Researcher: The target is TnpV from Clostridia: MGRKKEELSIFEQMGGTYTEKDGILYPNICIGEEETEAMQNTFSGKYGDLWKKYLKENQLERYYHLVHLGQLRQKAAEINEEANELLERIMQKYLQKHKPENPDSTMEMWQLREQAKAMAEEVVLQDVVYCYH

The starting nanobody is: QVQLVESGGGLVQAGGSLRLSCAASGSTSSIYLMGWYRQAPGKQRDFLAVIKRDGSTEYADSVKGRFTISRDNAKNTAYLQMNSLKVEDTAVYYCAAMGPGWFDPEYWGQGTQVTVSS

Predicted starting complex, target first:
Amino acid sequence: MGRKKEELSIFEQMGGTYTEKDGILYPNICIGEEETEAMQNTFSGKYGDLWKKYLKENQLERYYHLVHLGQLRQKAAEINEEANELLERIMQKYLQKHKPENPDSTMEMWQLREQAKAMAEEVVLQDVVYCYH
Amino acid sequence: QVQLVESGGGLVQAGGSLRLSCAASGSTSSIYLMGWYRQAPGKQRDFLAVIKRDGSTEYADSVKGRFTISRDNAKNTAYLQMNSLKVEDTAVYYCAAMGPGWFDPEYWGQGTQVTVSS
């Protein structure tokens, strides 16, 4: 069964490859599951990676359930995005209420940003990252 | 992603000088601020100096006149020249970098030990 050469399958669009042998293309896929654990454990952002580690250490059945479904990487990326969105919202609220005494001081500005991030990150880790998903 | 690597630390006698270097690699076009901190055992971390991309600087009062921060934008490297060193300057010295936005990521080196003997 042939197909149009300029049209990519979903497998190819996601980076799937083929091995050619005697003019026949054989897909390089895993039998049984769509992805192995190693394929799903690529970088998913700071908070996504922290969540995957938390999940594996604290909720092992959920971790392997997501591996079995081929969904670990996608879920970790979603968690990372949610975490960064919450971080930004909390930092914005903090910085609206807390201003440097000297607005021209780079050191005061930097320290204030660090304070906002440290406070916001504590909430994000507790409410999003170190949680069941 | 940015990685920072400090170098130039070591043992020096009081009154001496050291020059620390902080080389940045990776997505360095995002770096606007570079700065130096230090932390001695059992003490809070001290912010020492910061330099903007345009070369403008700011220093903590505790190091004004003794420490000079500089940067080479072509090499993506910041330097801390430390003169007239005192035993109280003994600490782990950290390089940090940040972009111009309030929500931009902040990067830290792993630190280099400076020990000033009397």

How does it sit?

Modeller: All structures and outcomes here are computed, with no experimental check. Numbering is sequential along each chain, without an antibody scheme. The binder's L33, F47, V50, A96 and M98 surround the target's helical W110. Binder E58, in CDR2, hydrogen-bonds to target S105 and the backbone of T106 and M107. In CDR3, W102 and F103 reach the target's E88–L95 stretch.

Researcher: The first step makes A97→M, G99→I and G101→L in CDR3. What happens?

Modeller: Predicted affinity decreases sharply, and no reliable pose emerges. A97 only grazes target W110, while both glycines hydrogen-bond through their backbones to target R113. Bulky replacements may distort that loop, though no edit is isolated. The starting design remains the reference.

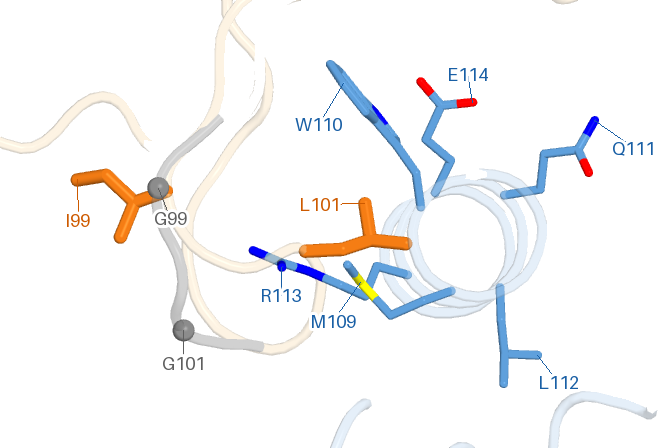
G99→I and G101→L are overlaid on the earlier pose near target W110 and R113, with old side chains gray, new ones orange and target residues blue. Each close-up shows one of several predicted models, with close polar atoms joined by dashes; the discussion ignores those that don't recur across predictions.

Researcher: What about P100→K, F103→W and E106→D, also in CDR3?

Modeller: That ranks lower, with an uncertain pose, so the reference stays. P100 skims target R113, F103 rests against target E88, M91 and Q92, and E106 hydrogen-bonds to target W110. Lysine might repel R113, tryptophan might not fit, or the shorter aspartate might fall short.

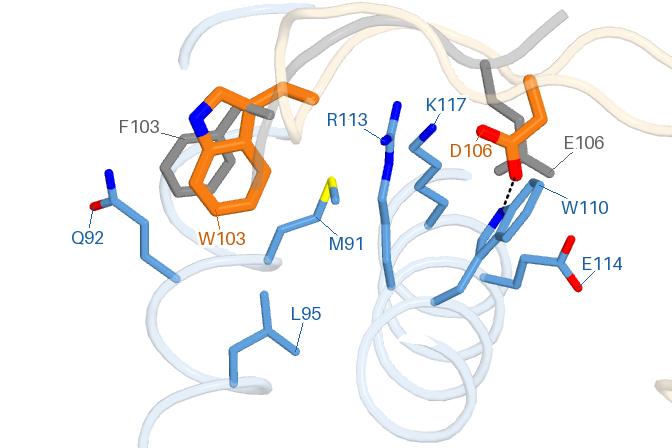
F103→W and E106→D are shown with target M91, Q92, W110 and E114.

Researcher: And L33→I in CDR1 with K52→Y in CDR2?

Modeller: The pair is predicted to be very damaging and is dropped. Both original residues touch target T106, and L33 also meets W110. Earlier branching or a broad ring could crowd that patch, but there is no trustworthy pose to check.

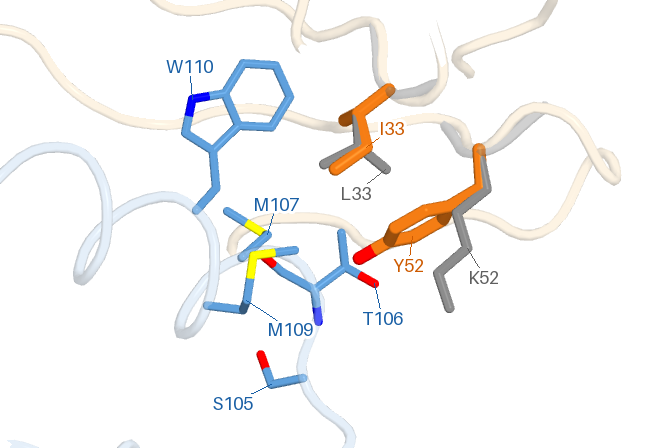
L33→I and K52→Y are overlaid on the earlier pose near target T106 and W110.

Researcher: How does M98→L fare with F103→W?

Modeller: It ranks far lower, without a settled pose, and the reference holds. M98 lies against target W110 and R113, where branched leucine may fit less easily. The tryptophan at 103 is an equally plausible cause.

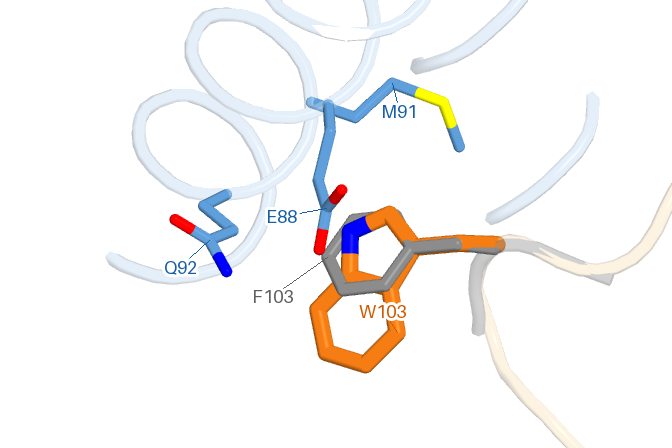
F103→W is overlaid on the earlier pose beside target E88, M91 and Q92.

Researcher: What do Y32→E in CDR1 and M98→R do?

Modeller: They are predicted to improve binding, and this becomes the reference. Position 32 has no stable target contact either way. R98 keeps methionine's contacts with target W110 and R113, despite sharing the latter's charge. Binder W102 takes over contact with target M91 from F103 and hydrogen-bonds to its backbone. That may help, but neither edit can be credited alone.

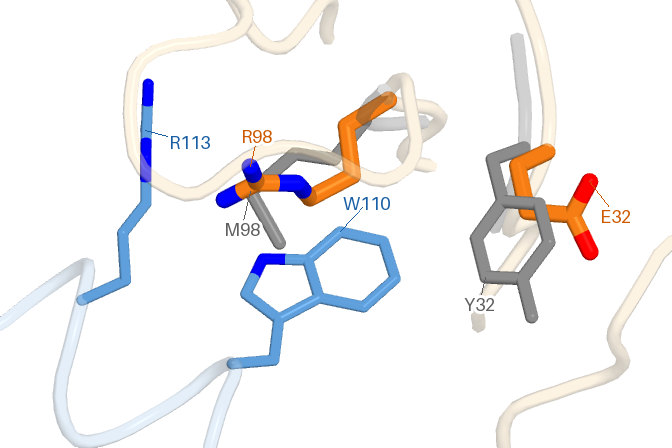
M98→R and Y32→E are shown with target W110 and R113.

Researcher: Then E32→D, R98→K and E106→T?

Modeller: Predicted affinity increases, and all three carry forward. Binder E106 has a salt bridge to target R113 but sits near the like-charged E114. Neutral threonine gives up the bridge and hydrogen-bonds to both target W110 and E114, plausibly relieving repulsion, although binder Y37 loses its bonds to them. K98 still touches W110 and R113, and D32 has no lasting contact.

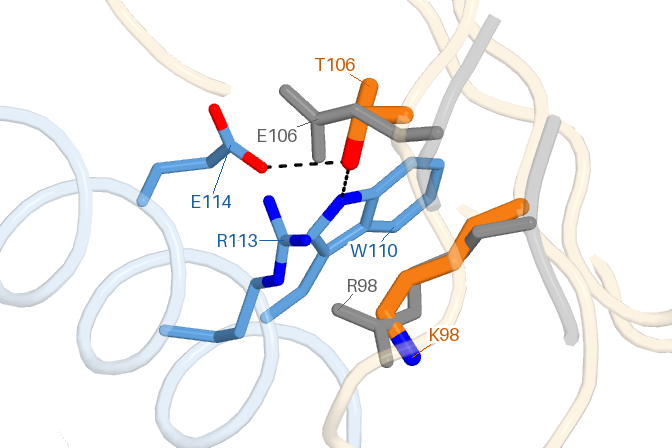
E106→T and R98→K are shown with target W110, R113 and E114.

Researcher: What about E58→N, A96→L and K98→I?

Modeller: This is predicted to impair binding severely, and the reference is unchanged. No dependable pose results. Asparagine may be too short for E58's bonds around target S105, while leucine and isoleucine put branched bulk beside target W110.

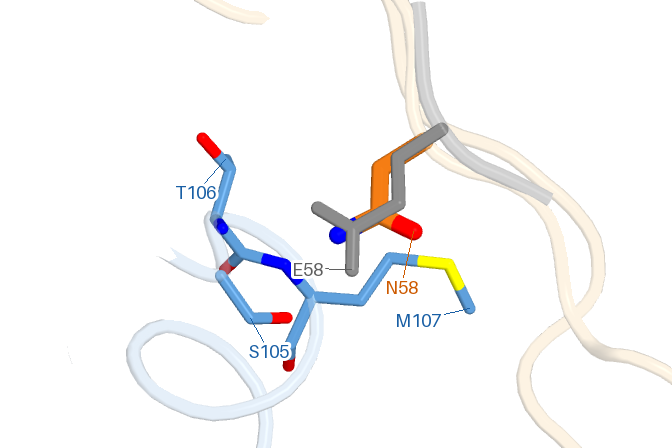
E58→N is overlaid on the earlier pose near target S105, T106 and M107.

Researcher: And E58→R alone?

Modeller: It ranks far lower and is not kept. The binder adopts a different pose, with arginine touching target M107 and E108 and hydrogen-bonding to Q111. The bonds to target S105 and the neighbouring backbone vanish. That site probably wants a hydrogen-bond acceptor, whereas arginine's side chain donates.

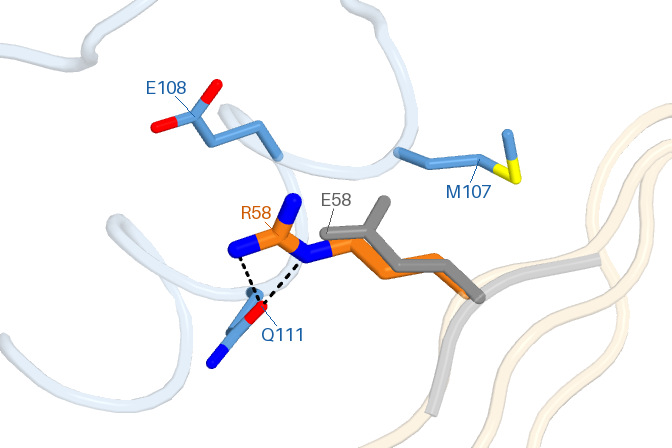
E58→R is shown with target M107, E108 and Q111, with the old binder overlaid on the new pose.

Researcher: What comes of E58→Y, Y59→W and F103→V?

Modeller: Predicted affinity decreases greatly, so the reference stands. The pose is unresolved. Tyrosine removes E58's carboxylate, tryptophan enlarges a residue that just brushes target M107, and valine removes the ring against target E88, M91 and Q92. Any could contribute.

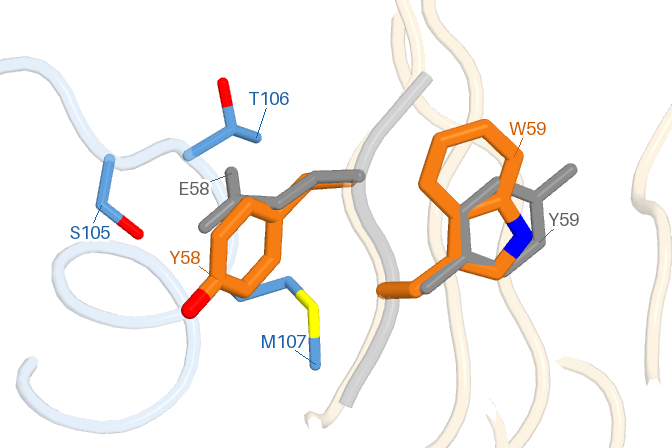
E58→Y and Y59→W are overlaid on the earlier pose near target S105, T106 and M107.

Researcher: How about K98→R by itself?

Modeller: It is predicted to be advantageous and gives the new reference. Both side chains lie against target W110 and R113, and arginine brings its charge close to R113, so local contacts hardly explain the gain. Binder W102 again displaces F103 at target M91 and bonds to its backbone, suggesting that arginine helps position the loop.

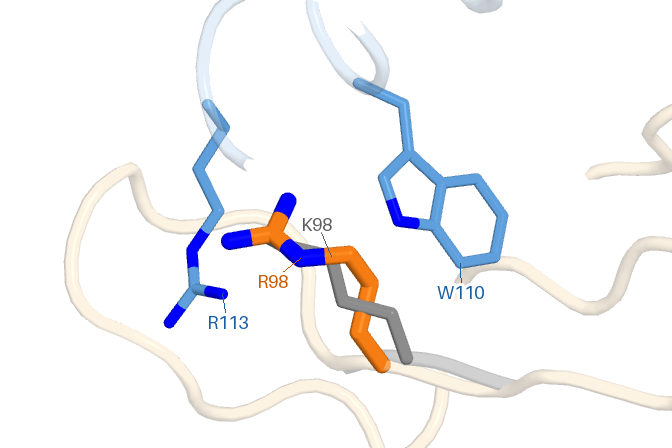
K98→R is shown with target W110 and R113.

Researcher: And F103→L alone?

Modeller: That is predicted to be highly damaging, and phenylalanine stays. Its ring rests against target E88 and Q92, whereas leucine only skims E88 and M91. Binder W102 gains contact with target Q92 but loses L112, A116 and the M91 backbone bond. The ring seems to brace its neighbour, which hydrophobicity alone does not achieve.

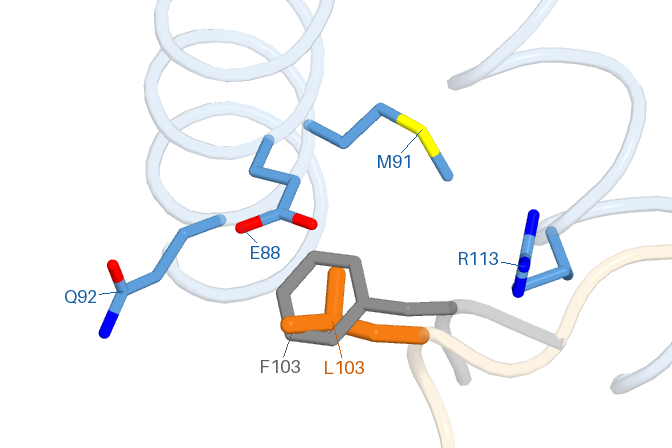
F103→L is shown with target E88, M91, Q92 and R113.

Researcher: What about L33→T, K52→R and the binder's D104→M?

Modeller: The design ranks far lower, has no credible pose and is set aside. Threonine offers less nonpolar surface to target T106 and W110, and arginine is bulkier beside T106. Binder D104 bonds to target R113 through its backbone, so methionine could disturb that only indirectly.

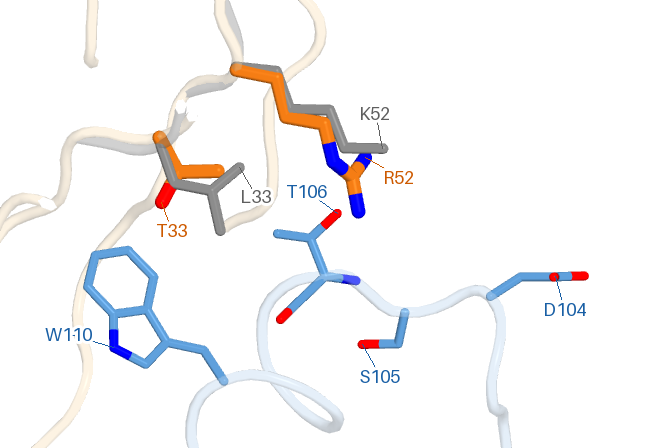
L33→T and K52→R are overlaid on the earlier pose near target T106 and W110.

Researcher: What does A96→Q do?

Modeller: It is predicted to impair binding greatly, so alanine remains. Its methyl sits against target W110, probably leaving no room for a longer, polar side chain. The variant's pose is too uncertain to confirm a clash.

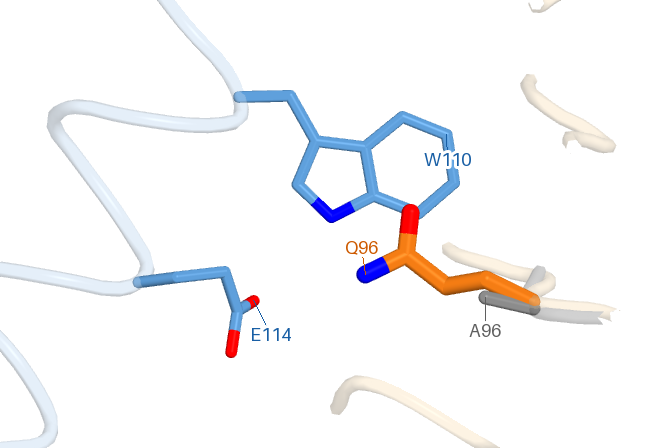
A96→Q is overlaid on the earlier pose near target W110 and E114.

Researcher: And A97→W with the binder's T106→Y?

Modeller: Predicted affinity decreases steeply, and the reference stays. No clear pose forms. A97 is at the edge of target W110, and binder T106 hydrogen-bonds to W110 and E114. Large rings may crowd this area or break those bonds.

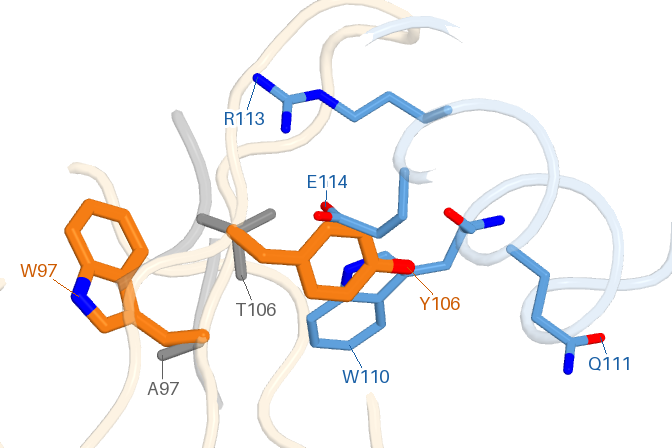
T106→Y and A97→W are overlaid on the earlier pose near target W110 and E114.

Researcher: How do Y59→N and R98→K fare?

Modeller: They rank lower and are not adopted. Position 59 grazes target M107 either way, and lysine retains the contacts with target W110 and R113. However, binder W102 loses its bond to the target's M91 backbone as F103 returns to M91. This fits the earlier preference for arginine, though asparagine may contribute.

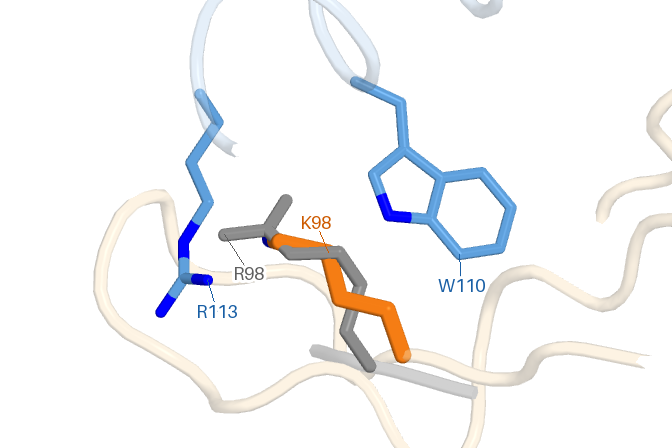
R98→K is shown with target W110 and R113.

Researcher: What about G35→T, K52→R and A97→M?

Modeller: The combination is predicted to be severely damaging, with no convincing pose, and the reference holds. G35 and A97 lightly touch target W110, and K52 meets target T106. All three grow, so crowding is plausible, but the cause cannot be singled out.

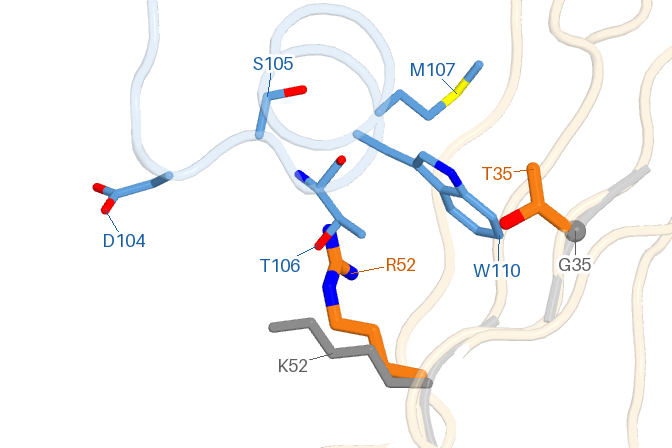
K52→R and G35→T are overlaid on the earlier pose near target T106 and W110.

Researcher: Which design is best overall?

Modeller: The reference carrying Y32→D, M98→R and E106→T relative to the start: QVQLVESGGGLVQAGGSLRLSCAASGSTSSIDLMGWYRQAPGKQRDFLAVIKRDGSTEYADSVKGRFTISRDNAKNTAYLQMNSLKVEDTAVYYCAARGPGWFDPTYWGQGTQVTVSS

It ranks far higher than the starting design, and its predicted interface is moderately confident.

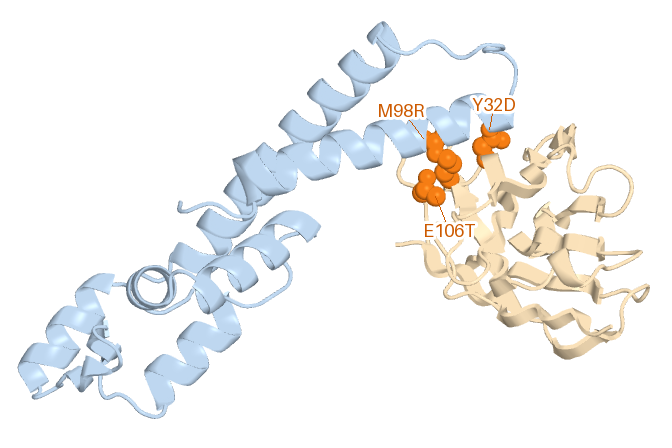
The final complex is shown with the target pale blue, the binder pale orange and the side chains changed from the start as orange spheres.

Researcher: So what does this target want from a binder?

Modeller: The predictions favor a close, largely nonpolar fit around target W110, supplied by binder L33, F47, V50 and a small A96. They favor glutamate at binder 58 for bonding to the target's S105–M107 stretch, with K52 alongside. In CDR3, they prefer arginine over lysine at 98 and retain aromatic W102 and F103 against the target's E88–L95 stretch, plus backbone bonds to target R113. A small, neutral hydrogen-bonding residue at binder 106 appears to suit target E114, although that edit never appears alone.

The clearest things to avoid are arginine at binder 58, glutamine at 96 and leucine at 103. Extra bulk at binder 35, 52, 97, 99 or 101 also looks unfavorable, but that evidence comes only from combined edits.